Side-chain swaps in a nanobody against an acylphosphatase

A lone tryptophan marked this site on an alphaproteobacterial acylphosphatase, sitting on an aspartate-rich helix beside a strand of mixed nonpolar and charged residues. Every structure and verdict here came from computed predictions of the interface, with no affinity ever measured.

Target: MTADPLTVHVLIEGRVQGVGYRAWCAGEAEDRALAGWVRNLSSGGVEAVFSGPSDTVVDMLDVLWHGPSLARVNLVKDLEPVEPCSGAFEVRDTA

Starting nanobody: QVQLQESGGGLVQPGGSLRLSCAASGSIDSFSYSGWYRQAPGKQRELVAAIFRRGLKVYADSVKGRFTISRDNAKNTVYLQMNSLKPEDTAVYYCTAFDSEEGLRYWGQGTQVTVSS

Here is the predicted structure of the unmutated complex.
Amino acid sequence: MTADPLTVHVLIEGRVQGVGYRAWCAGEAEDRALAGWVRNLSSGGVEAVFSGPSDTVVDMLDVLWHGPSLARVNLVKDLEPVEPCSGAFEVRDTA
Amino acid sequence: QVQLQESGGGLVQPGGSLRLSCAASGSIDSFSYSGWYRQAPGKQRELVAAIFRRGLKVYADSVKGRFTISRDNAKNTVYLQMNSLKPEDTAVYYCTAFDSEEGLRYWGQGTQVTVSS
Repeated sequence: MTADPLTVHVLIEGRVQGVGYRAWCAGEAEDRALAGWVRNLSSGGVEAVFSGPSDTVVDMLDVLWHGPSLARVNLVKDLEPVEPCSGAFEVRDTA
Repeated sequence: QVQLQESGGGLVQPGGSLRLSCAASGSIDSFSYSGWYRQAPGKQRELVAAIFRRGLKVYADSVKGRFTISRDNAKNTVYLQMNSLKPEDTAVYYCTAFDSEEGLRYWGQGTQVTVSS
């Protein structure tokens, strides 16, 4: 049965910029039909939001540690709650 | 095959506390994450909390600040400390674990939590 919706807001730190992480992240989220977005931060990390069935969102959080081959993820950290997202997963401008 | 067994459910008054335990028959180090879902009558099953191998914890907004997930790898057990319980927390609570290497998800049989004045 479909799990209840979940939205999570995370910071991803490590060697995650300039290595194709956002494009990889968006591809994985799209393959899972998740809504949300991903963007680089001027501080050097990646910020993301994922919305969808709770099982799928939790599975997505697990794969964030892999990344594309040149990425090295050191930390995935929960951030303050945000409103649920809908529609297609987006890559947003650097903040 | 891993089996999960919940314990610690019961009847409690609003404002009370309960601690749920989920014992695994194998090493919980092999799971990418483990956690708790709940389902109230007539509602969809919803995530309560999850804890990931590398320590990330996530909570449903409705329980943040009141519930704490933790684990003891030596005892192969995941815990859910539930404080400040409300009638809307009444549900069957299910332990779950996911082994990403095998692509297998495990579920316990559930434990009833009832919060009633």

In the starting model, the binder's CDR1 and CDR3 met target D59, CDR2 spanned the helix and the strand, and the framework reached target D4, L6 and D55. Each design was made from the incumbent, the best so far, which was initially this sequence.

1. S32F/R105N changed a CDR1 serine that grazed target D62 and a CDR3 arginine salt-bridged to target D59. The design scored far below the incumbent and had no reliable pose. Crowding at the helix or the lost charge pair could have been responsible.

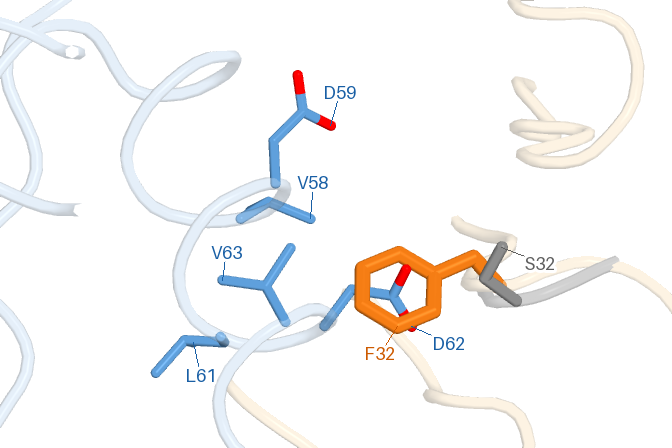
S32F on the earlier pose near target V58, D59, L61, D62 and V63, with the old side chain gray, the new one orange and target residues blue. Only one of the repeated predictions is pictured each time, with dashes for its possible hydrogen bonds; the text goes by what most predictions agree on, which may be fewer bonds.

2. Y33S/L56S/V58T put small polar groups at three binder positions. Y33 in CDR1 had rested on target V58 and hydrogen-bonded to D59, while in CDR2, L56 lay against target V76, K77 and D78 and binder V58 brushed target L61. Predicted affinity was much lower. No placement was trustworthy, plausibly because so much nonpolar surface was gone.

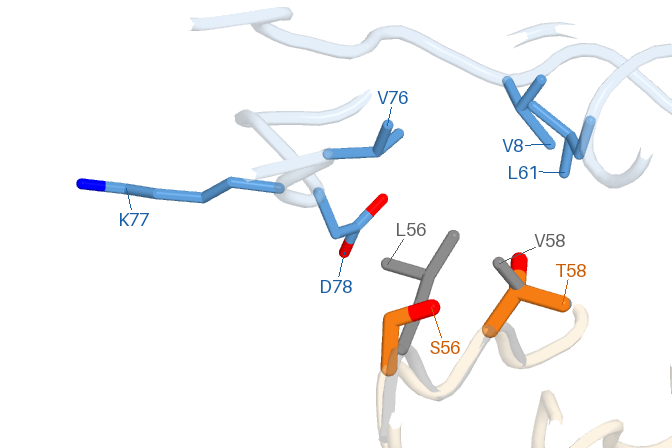
Binder L56S/V58T on the earlier pose, with target V8, L61 and V76 to D78.

3. Y33L/L56I replaced the tyrosine on target V58 and D59 and reshaped the leucine on the target strand. It ranked far worse, without a dependable pose. Hydrophobicity alone seemed insufficient: leucine lacks tyrosine's hydroxyl, and isoleucine branches closer to the backbone.

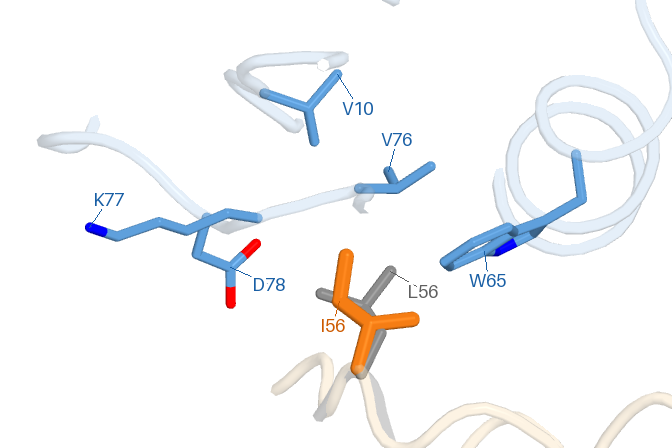
L56I beside target V10, W65 and V76 to D78.

4. Y33H/V58M put a smaller ring where tyrosine had bonded to target D59 and lengthened the binder valine near target L61. The modelled interface deteriorated sharply. With the docking uncertain, contacts could not show which swap mattered.

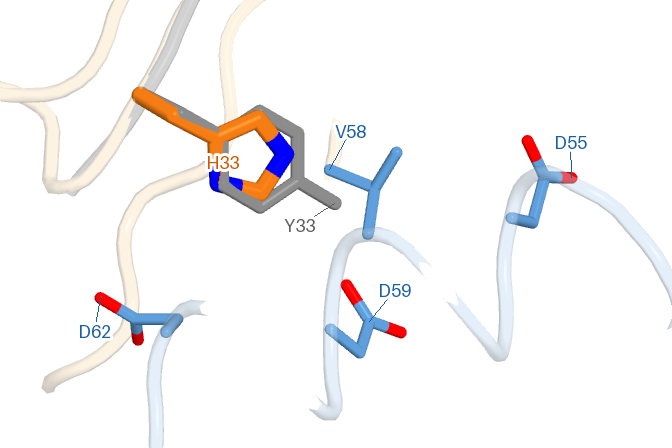
Y33H on the earlier pose, with target D55, V58, D59 and D62.

5. R54E/R105N removed the CDR2 arginine lying on target W65 and the CDR3 arginine paired with target D59. This was far inferior by the score. No convincing complex emerged, perhaps because a more negative binder suited the acidic helix poorly.

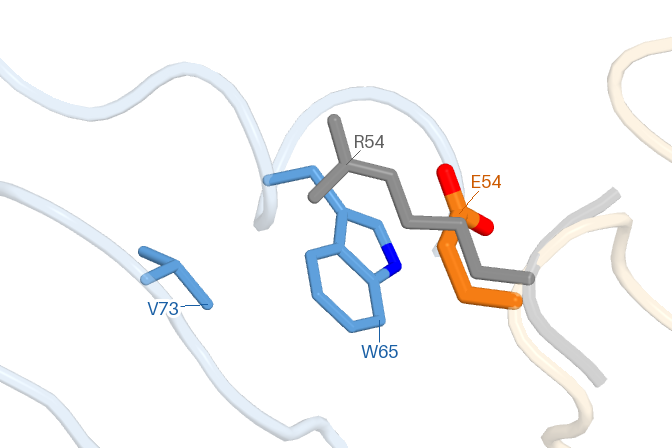
R54E near target W65 and V73.

6. Y33V/L56S/F98R shrank the residues on the target's helix (V58, D59) and strand (V76 to D78), and replaced a CDR3 phenylalanine that skimmed target D59. It ranked far below the incumbent, its pose unresolved. Any benefit from the added charge apparently failed to offset the lost packing.

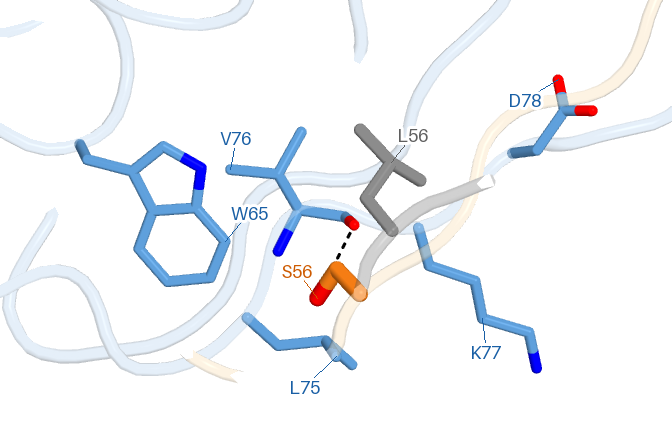
L56S beside target W65 and L75 to D78.

7. L56K/S100T charged the position against target V76 to D78 and enlarged a CDR3 serine just reaching target D62. Predicted affinity fell steeply, and no firm pose remained. Although target D78 was nearby, this part of the strand may have preferred a nonpolar partner.

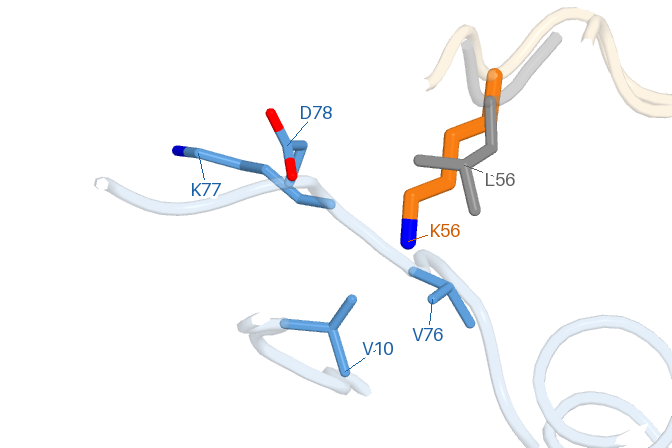
L56K on the earlier pose, with target V10 and V76 to D78.

8. F52Y/R105H added a hydroxyl to the CDR2 ring on target V58, L61 and D62, and replaced the arginine bridging to target D59. The result ranked much worse and could not be placed reliably. Mostly neutral histidine was probably a poor partner for aspartate, though the hydroxyl could also have interfered.

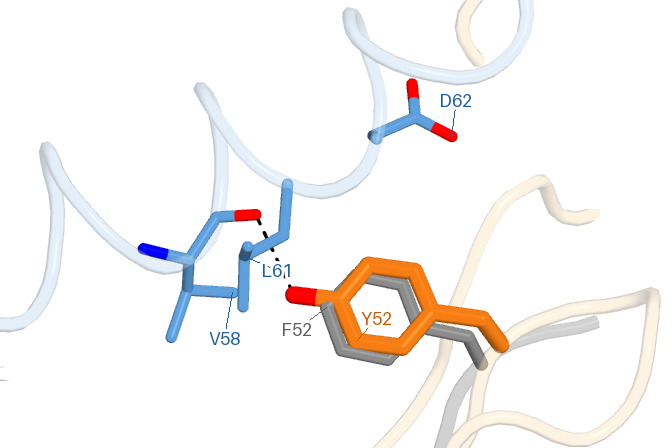
F52Y against target V58, L61 and D62.

9. R54K/R105Q exchanged the arginine on target W65 for another cation and neutralized the one at target D59. It scored far below the incumbent, with no credible pose. Loss of R105 was shared with designs 5 and 8, suggesting that target D59 needed a positive partner.

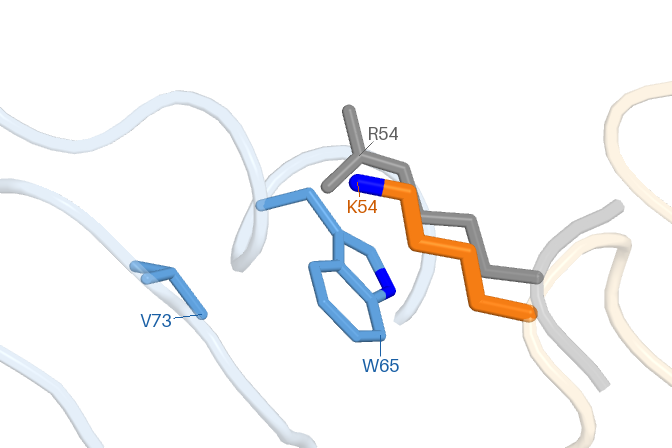
R54K near target W65 and V73.

10. S32A/S100R replaced two serines that each lightly touched target D62. The design ranked better and became the incumbent, carrying both swaps forward. A32 still only grazed D62, but R100 lay against it and formed salt bridges with both D59 and D62. Binder Y33 and R105 lost their bonds to target D59. An arginine spanning neighboring helical turns likely outweighed those losses, although neither swap was tested alone.

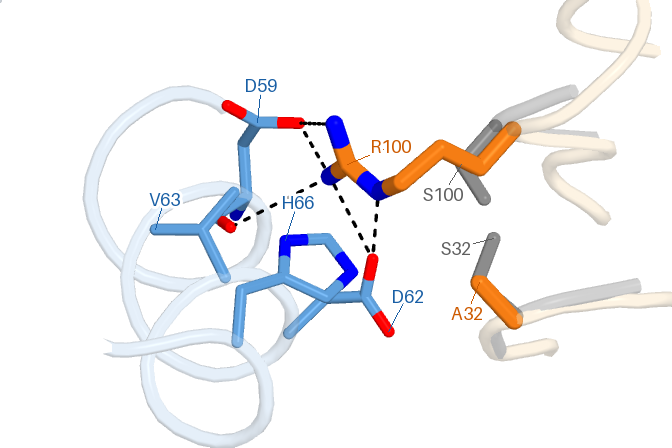
S100R/S32A with target D59, D62, V63 and H66.

11. R54Y/F98Q/R100Y altered the contact with target W65, the light touch on target D59 and the new salt bridges. It was inferior by the score. The nanobody adopted a different pose, with Y54 along target D78 to P81, Q98 at target N74 and L75, and Y100 at target K77 and D78. Removing R100 may have released CDR3 from the helix.

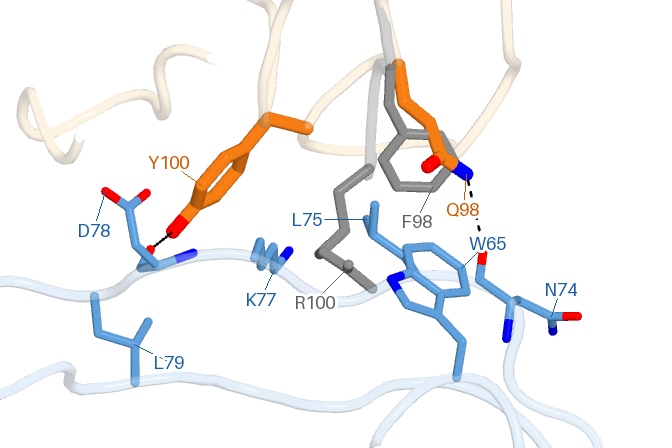
R100Y/F98Q with the old binder laid onto the new pose, near target W65, N74, L75 and K77 to L79.

12. R54W/L56I/R100K changed the arginine on target W65, the leucine now touching target L61 as well as the strand, and the arginine across target D59 and D62. The modelled interface deteriorated greatly, leaving no clear pose. Lysine kept the charge but may have lacked arginine's broad hydrogen-bonding reach, and either other swap could have disturbed packing.

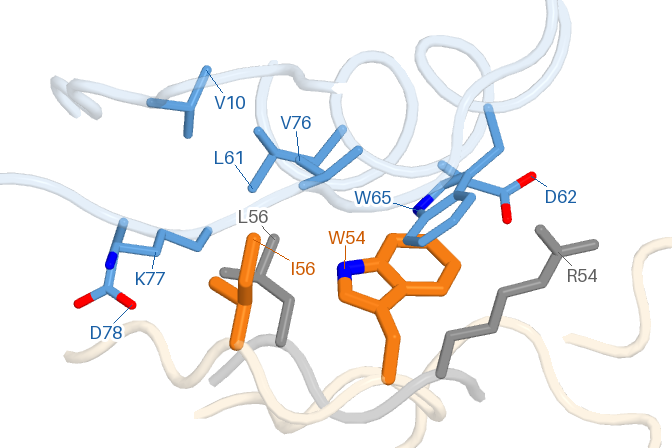
L56I/R54W with target V10, L61, D62, W65 and V76 to D78.

13. F52T/R54K/L56F reworked CDR2, where F52 had covered target V58, L61 and D62, R54 had met target W65, and L56 had touched target L61 and the strand. Predicted affinity was much higher, and all three swaps passed into the new incumbent. F56 kept leucine's contacts and also reached target V10, K54 stayed on W65, and T52 only skimmed the helix. Binder A32 settled against target D62, Y33 shifted from D62 toward D55 and D59, and Y37 lost its packing and side-chain hydrogen bond with D55. The larger ring probably filled the space between helix and strand better, perhaps with room made by T52.

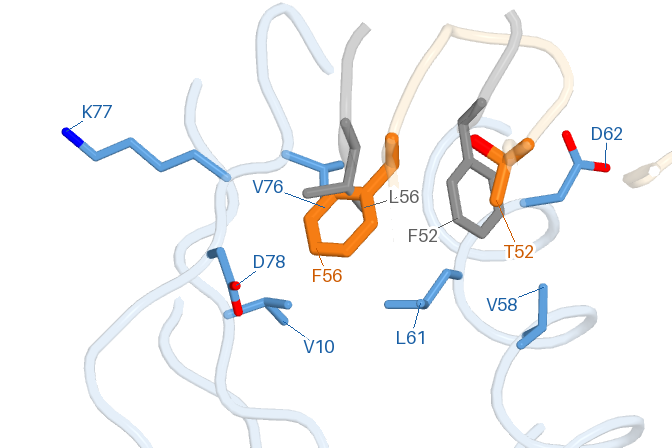
L56F/F52T with target V10, V58, L61, D62 and V76 to D78.

14. Y33R/R100Y replaced the tyrosine on target D55, V58 and D59 and the arginine that bridged target D59 and D62 while touching V63. The design ranked far worse, with no settled placement. Net charge was unchanged, so where the arginine and the ring sat apparently mattered.

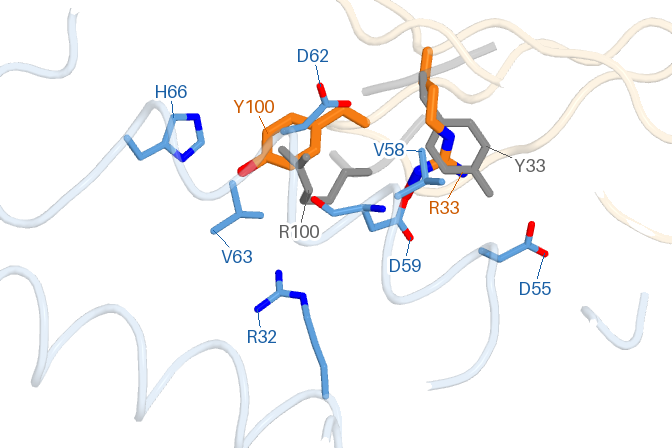
R100Y/Y33R with target R32, D55, V58, D59, D62, V63 and H66.

15. F56L/R100H restored leucine where the ring had reached target V10 and put histidine in place of the arginine on target D59 and D62. It scored far below the incumbent and docked only uncertainly. Both the deeper packing and the salt bridges were probably sacrificed.

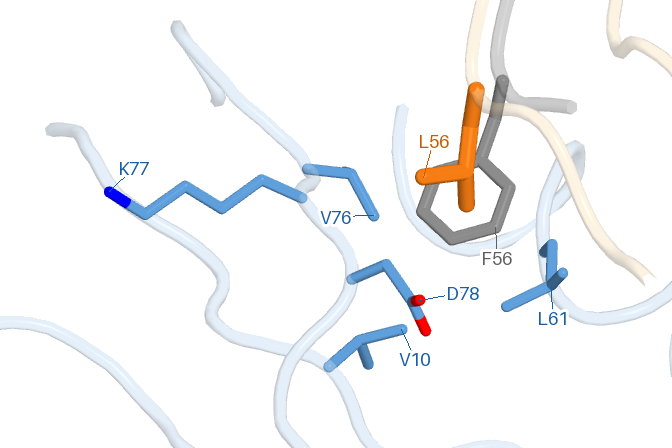
F56L beside target V10, L61 and V76 to D78.

16. A50G/F56Y/F98I removed a CDR2 methyl group from against target V58, added a hydroxyl to the ring by target V10 and L61, and replaced the ring now resting on target D59. This was far inferior by the score, without a reliable pose. Burying a hydroxyl may have been costly, as may thinning the packing on the helix.

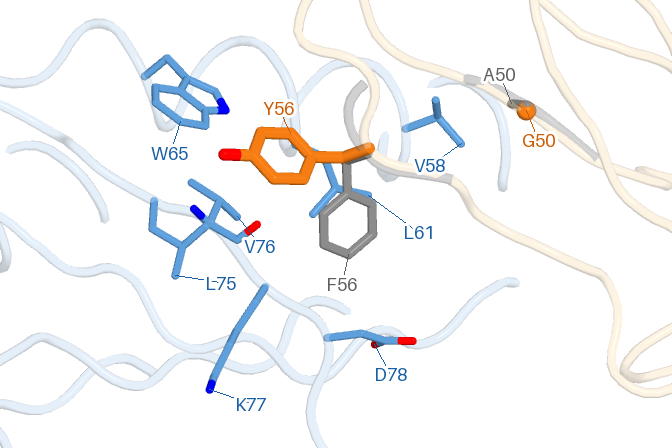
F56Y/A50G on the earlier pose, with target V58, L61, W65 and L75 to D78.

17. A32Y/R100V/R105W enlarged the alanine on target D62 and removed two CDR3 arginines, R100 at target D59 and D62 and R105, now paired with target D55. Predicted affinity was far lower. No pose was convincing, likely because these aspartates lost charged partners, with added bulk another possible cause.

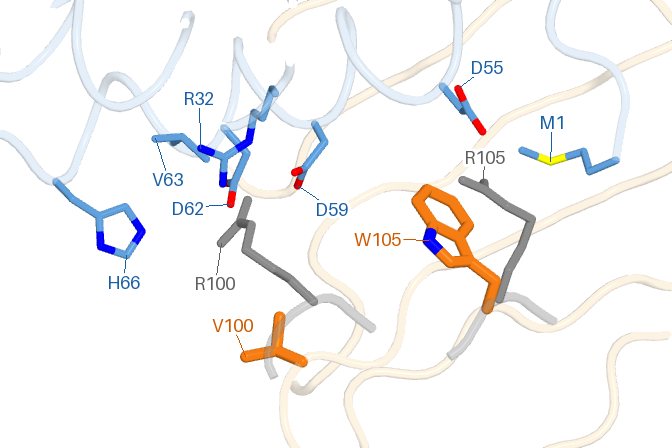
R100V/R105W on the earlier pose, with target residues including R32, D55, D59 and D62.

The best overall was design 13, which carried S32A/F52T/R54K/L56F/S100R and ranked far above the start.

Final nanobody: QVQLQESGGGLVQPGGSLRLSCAASGSIDSFAYSGWYRQAPGKQRELVAAITRKGFKVYADSVKGRFTISRDNAKNTVYLQMNSLKPEDTAVYYCTAFDREEGLRYWGQGTQVTVSS

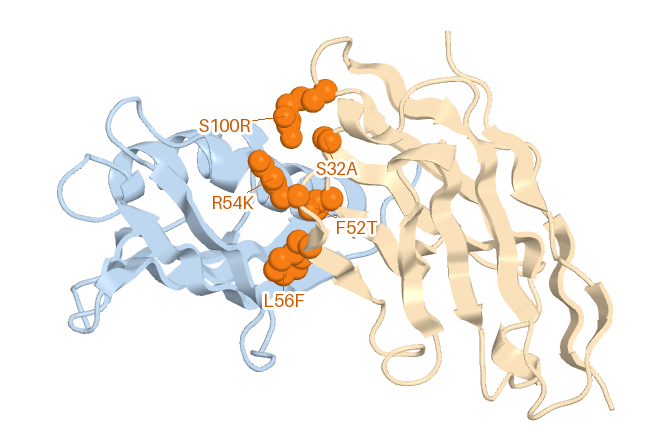
The final complex, with the target pale blue, the binder pale orange and side chains that differ from the start as orange spheres.

The predictions favored arginines placed along the target's acidic helix: binder R100 across D59 and D62 despite nearby target R32, R105 at D55, and R53 at D62. They also favored phenylalanine at binder position 56, among target V10, L61 and V76 to D78, accompanied by small residues at 32 and 52 and a long cationic side chain at 54 on target W65. Binder Y33, A50 and F98 covered the helix, while framework Y37, E46 and L47 extended the contact to target S54, D4 and L6.

Designs fared poorly in the predictions when they replaced binder Y33, R100 or R105, or put a polar, charged or beta-branched residue at 56. Because the swaps always came in groups, these preferences were inferred from recurring patterns, and none was established for a single position.